Reading a minibinder interface one swap at a time

Our target is a bacterial pyridoxamine 5'-phosphate oxidase N-terminal domain-containing protein: MNSKEKIVEVMKKHNLMSIATVDENQMPKVRSVDYAMGEDESTLYFITHKFTDKVGEIKANPNVYISIDEDGKSMEELSKMMYLKASGKAYIAETEEEMGKIFGAIMTKFPHLKDLPGEPTDFLGIKVELDTVKLTDNNVSFGHTEEVSYR

Our starting binder has 73 residues: MARELSEEELEELIRKAKKNGAFEYLRKKGKMKPGVADNEEKAKEFFRRLAKEDPKLYLSLVFQLLGGDDSRI

Predicted complex (target, then binder):
């Protein structure tokens, strides 16, 4: 597998990512979101409540950093892990077409989210465009890192 | 709502509402008069009244502004 194929495998395997934003005081803030793959391996989608801190932070500064991790409790598990982190930019969907793509991908991956309390207008769709992905593949050697720049 | 917000919590709600665009939304929907967001006492009165008159909207805003960032959504 080449580096891009490994990145796709990691993104397809997981449901949760950590996303870091920059606040008004230039301090990092981080939280986890349920994500889906976007149009290709260089984009990720999530939905969020529109008045949360991450929304205001992304509006003011689109620079984000993400991590898609794996855990384990043995050297056997650790030696087989692939995981990634990436720089990128986050954008709030501006059109019905963009909203439809993002909500469609999220609801396909997480059909239980149809039962979320609240109105559809309480949520925004966010697209993350990845710049540089650093993939760790312990199957090659412990701490082996591969890098892909998409932008 | 289960409990009333403290004065400190209400002040934080106001700060977040300004920061995260909730006041702009409320003004555009005709729920809030111009200038209310720029006066802390008027903003506190606005939220106290909203809690009585539109508790569903009030509770949604409290959740989104004070705790929702951690909700994975």
């Amino acid at each position: 597998m080449n580096s891009k194929e490994k990145i796709v495998e990691v993104m397809k395997k997981h449901n949760l990512m950590s996303i870091a934003t920059v606040d008004e005081n230039q301090m990092p803030k981080v939280r986890s979101v349920d994500y889906a793959m976007g149009e290709d391996e260089s984009t990720l989608y999530f939905i969020t409540h529109k008045f949360t801190d991450k929304v205001g932070e992304i509006k003011a500064n689109p620079n984000v950093y993400i991590s898609i991790d794996e855990d384990g409790k043995s050297m056997e598990e650790l030696s087989k892990m692939m995981y990634l982190k990436a720089s990128g930019k986050a954008y709030i969907a501006e059109t019905e077409e963009e909203m439809g793509k993002i909500f469609g991908a999220i609801m396909t991956k997480f059909p239980h989210l149809k039962d979320l309390p609240g109105e559809p207008t309480d949520f925004l769709g966010i697209k993350v465009e990845l710049d540089t992905v650093k993939l760790t593949d312990n199957n090659v050697s412990f701490g082996h890192t591969e890098e892909v720049s998409y932008r | 709502m289960a409990r009333e917000l403290s004065e400190e919590e209400l002040e934080e709600l106001i700060r977040k509402a300004k920061k995260n665009g909730a006041f702009e939304y409320l003004r555009k929907k005709g729920k809030m008069k111009p200038g209310v967001a720029d006066n802390e006492e008027k903003a506190k009165e606005f939220f106290r009244r909203l809690a009585k008159e539109d508790p569903k909207l009030y509770l949604s805003l409290v959740f989104q502004l004070l705790g929702g960032d951690d909700s994975r959504i």

The site centres on a target loop running from Lys50 through Phe51 to Thr52, with His49 on the strand before it and Asp53 and Lys54 on the helix after it. In the starting complex, the binder's first, second and fourth helices gather around Phe51. Its tail runs past the target's Arg31 and Asp34 and ends near Leu113, Leu116 and Phe123.

All the structures and outcomes here are model predictions, untested by experiment. Every swap is made in the binder, and each design is built on and compared with the current lead, which at first is the starting sequence.

Design 1. For asparagine 20 to lysine, the model expects binding to fall. Asn20, on the first helix, lies against the target's Phe51 and hydrogen-bonds to its backbone and to Asp53. Lysine keeps the Phe51 contacts and forms a salt bridge with Asp53, but the binder's Lys16 loses its own bridge to that residue. The new charge may simply displace an existing partner.

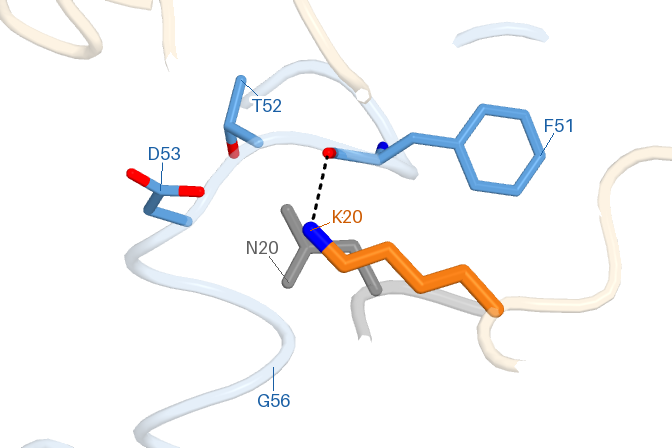
Asparagine 20 to lysine beside the target's Phe51, Thr52 and Asp53, with the old side chain gray, the new one orange and target residues blue. These views use one predicted model apiece and draw its polar contacts as dashes; the text goes by what most predictions agree on, which may be fewer bonds.

Design 2. One would expect the glycine 68 to tryptophan variant to bind more weakly than the current lead. Gly68, at the start of the tail, only grazes the target's Thr52 and Lys54. Tryptophan finds no lasting partner, and the neighbouring Asp69 gives up its salt bridge with the target's Arg31 to Asp70. Glycine's flexibility probably helps the tail settle into place.

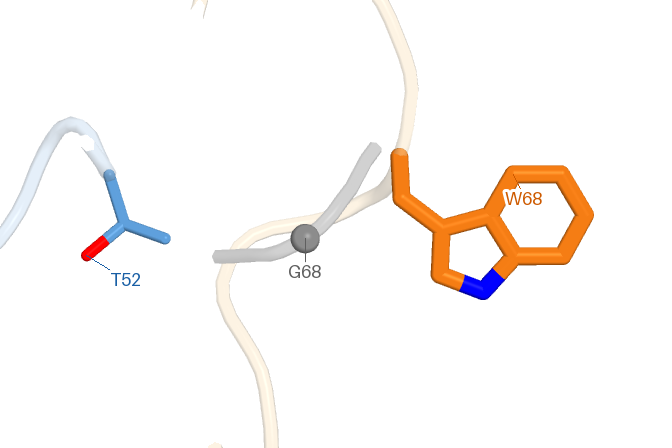
Glycine 68 to tryptophan, near the target's Thr52.

Design 3. According to the structural model, lysine 16 to alanine together with glutamine 64 to phenylalanine leaves binding about the same. On the first helix, alanine forfeits the salt bridge to the target's Asp53. On the fourth, phenylalanine trades glutamine's hydrogen bonds with the target's Lys50 and Phe51 backbone for nonpolar contact with Pro117 and Phe123, while staying against His49. A gain may offset a loss, or neither swap may matter much. We keep the current lead.

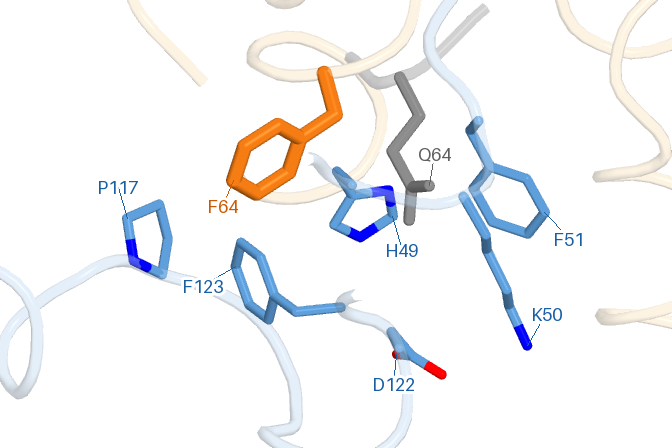
Glutamine 64 to phenylalanine, among the target's His49, Lys50, Phe51, Pro117 and Phe123.

Design 4. Against the target, the leucine 65 to glutamate form is predicted to perform far worse than the current lead. Leu65, on the fourth helix, is part of the nonpolar surround of the target's Phe51. With glutamate, the model cannot place the binder reliably, so we have no new contacts to read. A likely cause is the cost of burying a charge beside an aromatic ring.

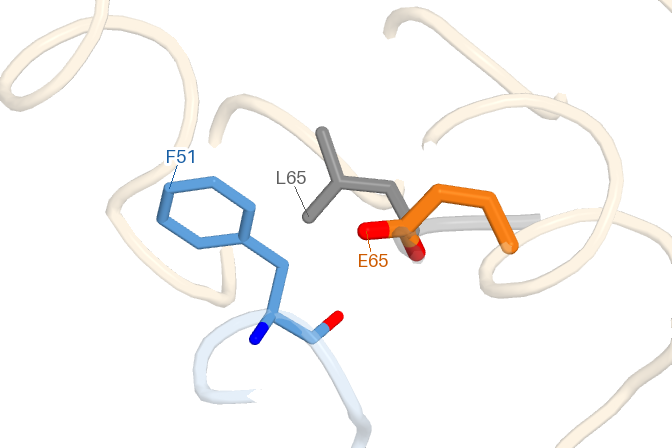
Leucine 65 to glutamate, beside the target's Phe51.

Design 5. With alanine 22 to isoleucine, predicted affinity drops below that of the current lead. Both side chains touch the target's Phe51 from the second helix, but with isoleucine the binder's Tyr25 loses contact with the target's Lys50. The space seems too tight for a larger, branched group, even a hydrophobic one.

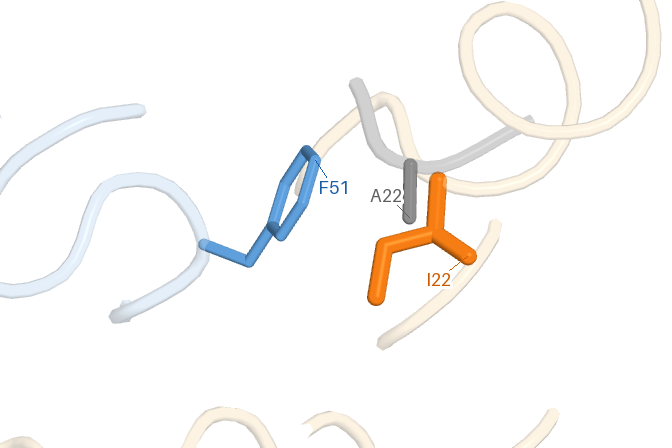
Alanine 22 to isoleucine, facing the target's Phe51.

Design 6. From what the model says, serine 60 to alanine with aspartate 69 to asparagine likely diminishes binding sharply. Ser60, on the fourth helix, has just a glancing contact with the target's Asp122, which alanine loses. Asp69 does much more, forming salt bridges with the target's Arg31 and Lys54 and hydrogen bonds to the backbone of Asp53 and Lys54. Neutral asparagine merely brushes Thr52. The missing charge is the natural suspect, although the pairing prevents us from isolating it.

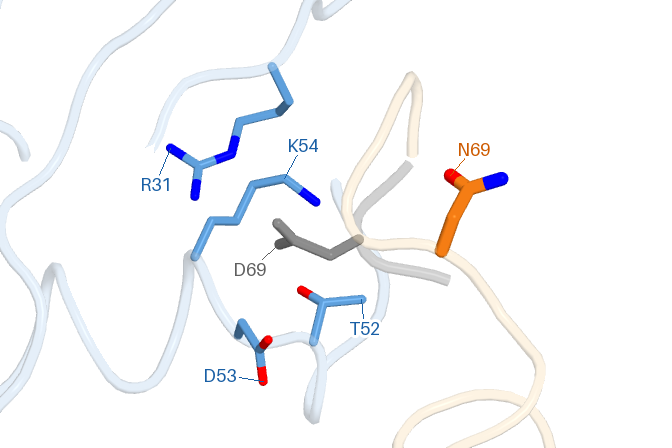
Aspartate 69 to asparagine, with the target's Arg31, Thr52, Asp53 and Lys54.

Design 7. For asparagine 20 to valine, the model expects binding to weaken. Valine still rests against the target's Phe51, but its side chain cannot hydrogen-bond to that backbone or to Asp53. Since lysine keeps polar contacts and also fares worse, this position seems to need the right reach as well as polarity.

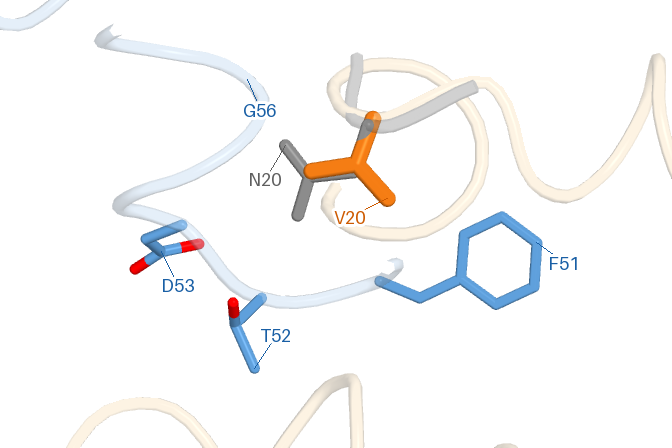
Asparagine 20 to valine, beside the target's Phe51, Thr52 and Asp53.

Design 8. One would expect the isoleucine 73 to leucine variant to bind about as tightly as the current lead. This last binder residue nestles among the target's Ile47, Thr48, His49, Leu113, Leu116 and Phe123. Leucine retains the packing with Ile47 and Leu116, and its backbone still bonds to Thr48, with Lys54 replacing His49 as a partner. The exact nonpolar fit appears unimportant, and the swap is not kept.

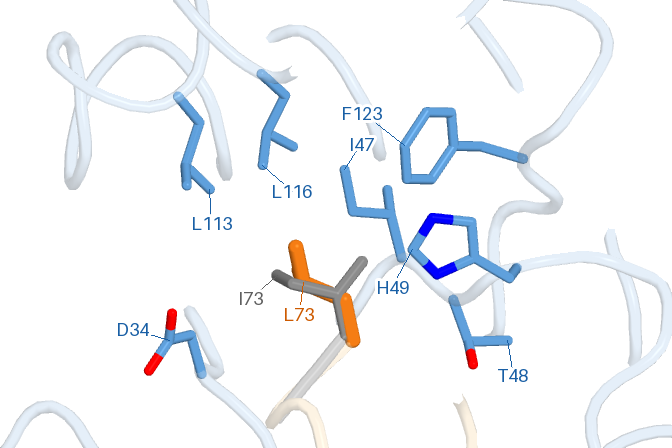
Isoleucine 73 to leucine, among the target's Ile47, Thr48, His49, Leu113, Leu116 and Phe123.

Design 9. According to the structural model, arginine 72 to histidine leaves binding essentially unaffected. This tail residue loses its salt bridge with the target's Asp34, but keeps the backbone-to-backbone hydrogen bond there, stays against Leu16 and adds contact with Ser32. The main chain may matter more than the charge. The current lead stands.

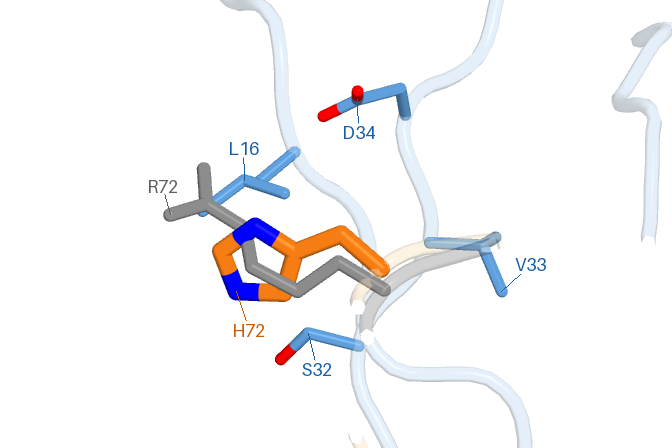
Arginine 72 to histidine, by the target's Leu16, Ser32 and Asp34.

Design 10. The form combining lysine 19 to alanine and glutamine 64 to lysine is predicted to perform much worse than the current lead. Lys19, on the first helix, pairs with the target's Glu24, Asp53 and Glu57, while Gln64 bonds to the backbone of Lys50 and Phe51. The swaps yield no trustworthy complex. Removing those salt bridges could be responsible, as could putting a positive charge near the target's His49 and Lys50.

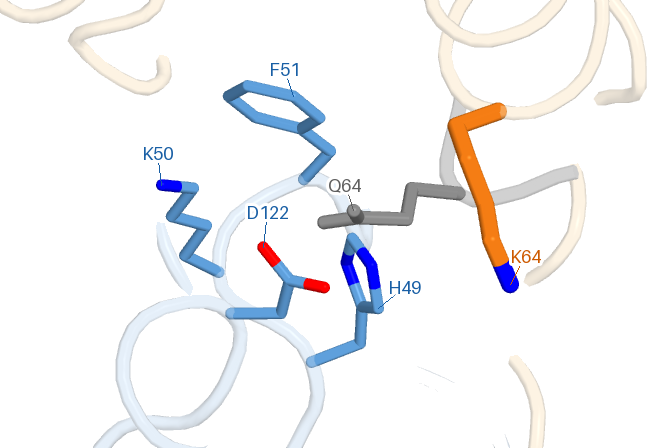
Glutamine 64 to lysine, near the target's His49, Lys50 and Phe51.

Design 11. With asparagine 20 to phenylalanine, predicted affinity is lower than the current lead's. The ring spreads across the target's Phe51, Thr52 and Asp53 but cannot replace asparagine's hydrogen bonds, and the binder's Arg15 loses its salt bridge to the target's Glu24. Broader contact apparently does not make up for a compact polar fit.

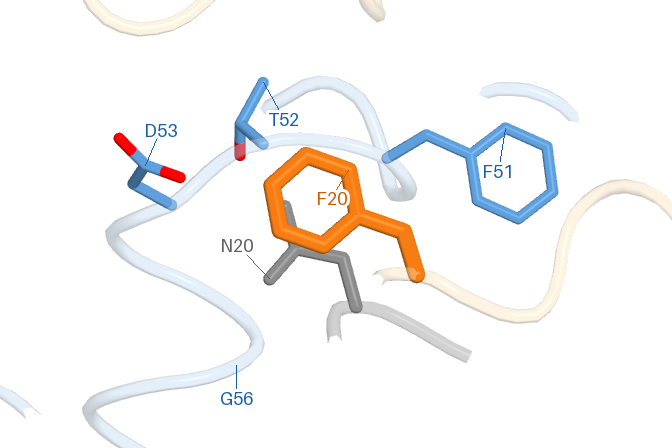
Asparagine 20 to phenylalanine, with the target's Phe51, Thr52 and Asp53.

Design 12. From what the model says, tyrosine 25 to tryptophan with leucine 59 to asparagine likely enhances binding. Tryptophan, on the second helix, covers the target's Lys50 and Phe51 just as tyrosine does. Position 59, on the fourth helix, has no consistent contact with the target before or after. The contacts do not explain the gain, and we cannot credit either swap alone. Both go into the new lead.

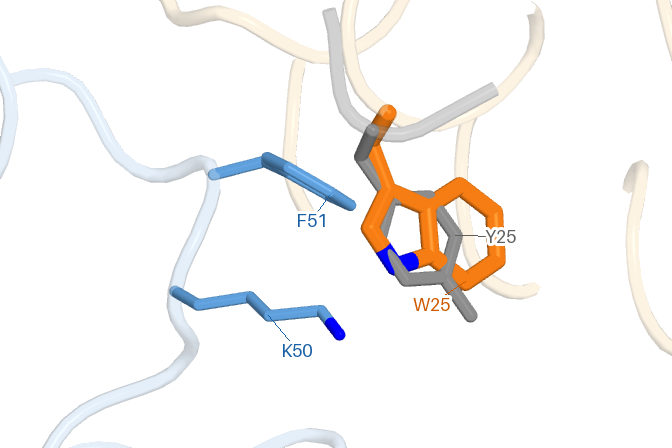
Tyrosine 25 to tryptophan, against the target's Lys50 and Phe51.

Design 13. For isoleucine 73 to threonine, the model expects binding to rise. Threonine sheds isoleucine's packing with the target's Leu116, Phe123 and their neighbours. It keeps the backbone bond to Thr48, adds another to Lys54, and hydrogen-bonds to His49. Leucine also reaches Lys54 without a predicted benefit, so the smaller size or the hydroxyl is the more plausible advantage. This becomes the current lead.

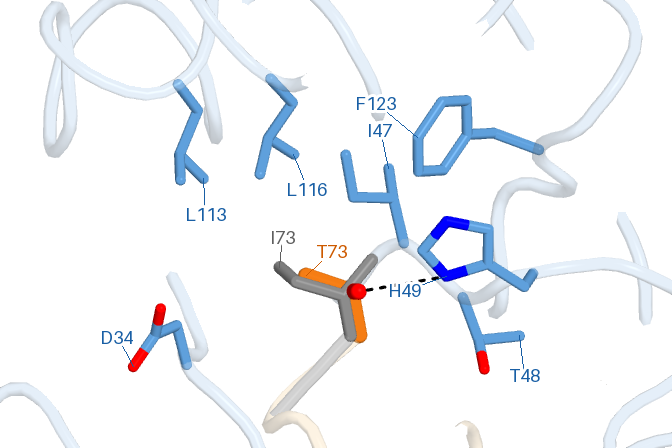
Isoleucine 73 to threonine, among the target's Thr48, His49, Leu113, Leu116 and Phe123.

Design 14. One would expect the variant with lysine 31 to isoleucine and aspartate 69 to glutamate to bind more weakly than the current lead. The binder's position 31 sits in a loop and engages the target in neither form. Glutamate preserves the salt bridges to the target's Arg31 and Lys54, but loses contact with Thr52 and comes near the like charge of Glu57. Its extra length may be unwelcome, though the other swap could also contribute.

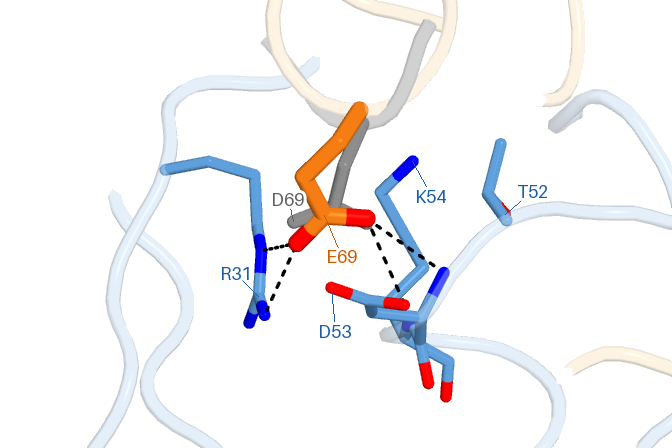
Aspartate 69 to glutamate, with the target's Arg31, Thr52, Asp53 and Lys54.

Design 15. According to the structural model, phenylalanine 63 to methionine decreases binding. Both residues lean on the target's His49 from the fourth helix, so the contacts offer no clear explanation. A rigid ring may simply fill this spot better than a flexible chain.

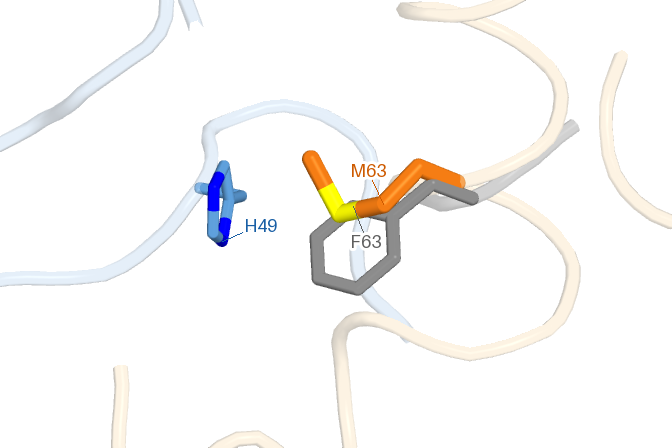
Phenylalanine 63 to methionine, against the target's His49.

Design 16. Against the target, the glycine 67 to tyrosine form is predicted to perform better than the current lead. Neither residue holds a contact with the target from this end of the fourth helix. Elsewhere, the binder's Leu65 regains contact with the target's Phe51, while Phe63 leaves His49 and Gln64 loses its bond to the Phe51 backbone. Any benefit looks indirect, perhaps because replacing glycine steadies the helix. We carry the tyrosine forward.

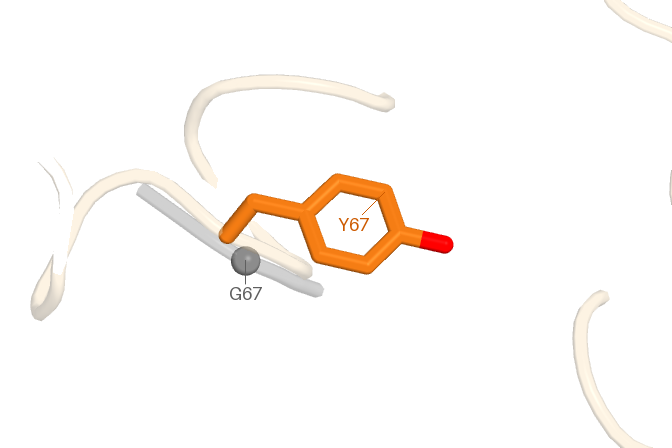
Glycine 67 to tyrosine, with no target residue close enough to be drawn.

Design 17. With tryptophan 25 to tyrosine, predicted affinity stays about level with the current lead. The restored tyrosine still covers the target's Lys50 and Phe51, and adds a hydrogen bond to Asp122. Either ring seems to serve, which hints that the gain in design 12 owes something to Asn59, although the surrounding sequence now differs. Tryptophan stays.

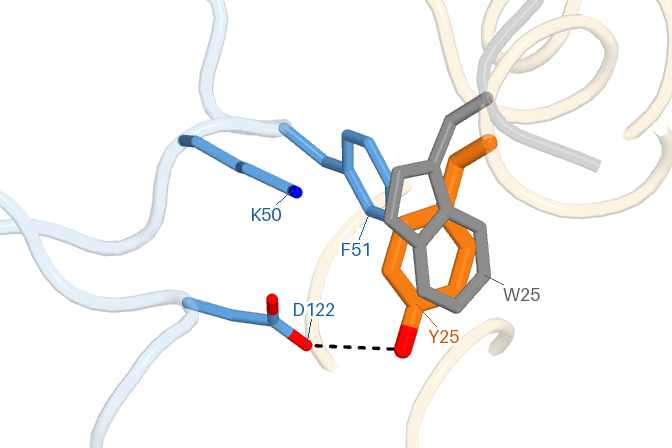
Tryptophan 25 to tyrosine, with the target's Lys50, Phe51 and Asp122.

Design 18. From what the model says, alanine 22 to glycine likely diminishes binding a great deal. Without the methyl group, the residue scarcely reaches the target's Phe51. The binder's Asn20 also loses its bond to the Phe51 backbone, and Trp25 comes away from the target's Lys50. Glycine may both leave a gap and loosen the helix. With isoleucine also unfavorable, alanine looks like a close match for the space.

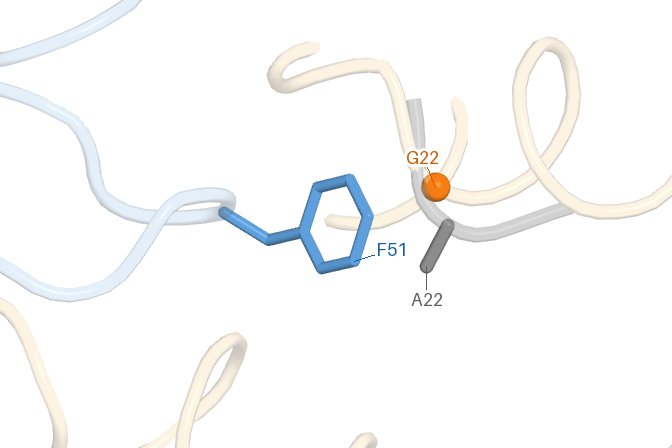
Alanine 22 to glycine, facing the target's Phe51.

Design 19. For asparagine 20 to phenylalanine, now in the updated lead, the model expects binding to fall steeply. As before, the ring lies across the target's Phe51, Thr52 and Asp53 at the expense of asparagine's hydrogen bonds. The preference for asparagine persists, though the contacts do not show why the penalty is larger this time.

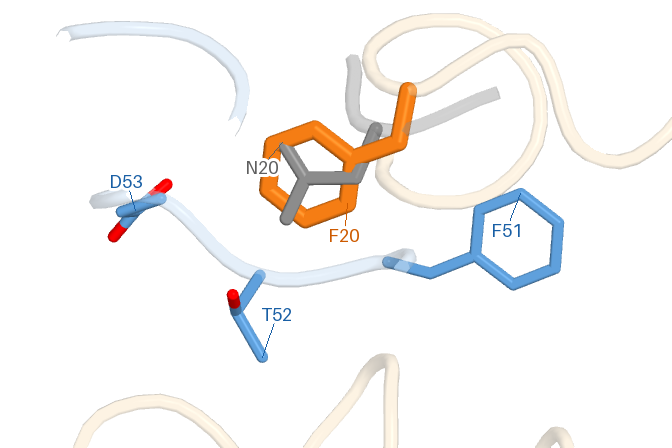
Asparagine 20 to phenylalanine, beside the target's Phe51, Thr52 and Asp53.

The best overall is design 16, which carries tyrosine 25 to tryptophan, leucine 59 to asparagine, glycine 67 to tyrosine and isoleucine 73 to threonine. Its interface is modelled with confidence, and it is predicted to bind far better than the starting binder.

Here is its sequence: MARELSEEELEELIRKAKKNGAFEWLRKKGKMKPGVADNEEKAKEFFRRLAKEDPKLYNSLVFQLLYGDDSRT

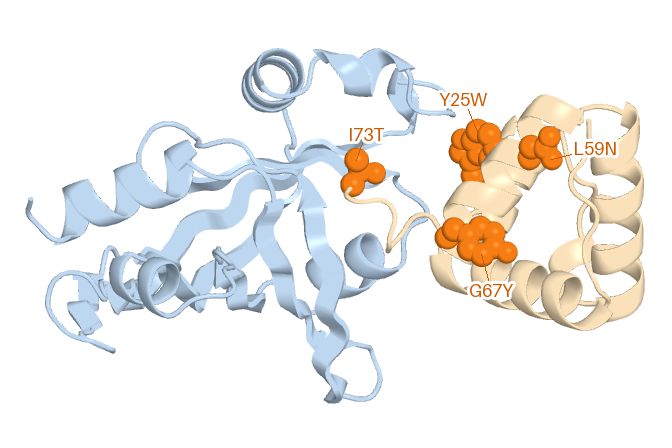
The whole final complex, with the target pale blue, the binder pale orange and the side chains that differ from the start as orange spheres.

So what does this target want? The predictions favor a snug, uncharged surround for its Phe51, built from the binder's Ala22, Leu61, Leu65 and an aromatic ring at 25. Beside it, they favor asparagine at 20, bonding to the target's Phe51 backbone and Asp53, and phenylalanine over methionine at 63.

In the tail, they favor keeping glycine at 68 and aspartate at 69, facing the target's Arg31 and Lys54, although the evidence for aspartate comes from paired swaps. Backbone hydrogen bonds tie binder positions 72 and 73 to the target's Asp34 and Thr48. Arginine or histidine serves at 72, while small, polar threonine is preferred at 73. Tyr67, and possibly Asn59, appear to help without holding the target directly.

The predictions argue against a negative charge at 65, against growing or shrinking Ala22, against bulk at 68, and against long or hydrophobic replacements for Asn20. They also warn against losing Lys19 while placing lysine at 64. At this site, a side chain that fits tends to count for more than one that touches more of the target.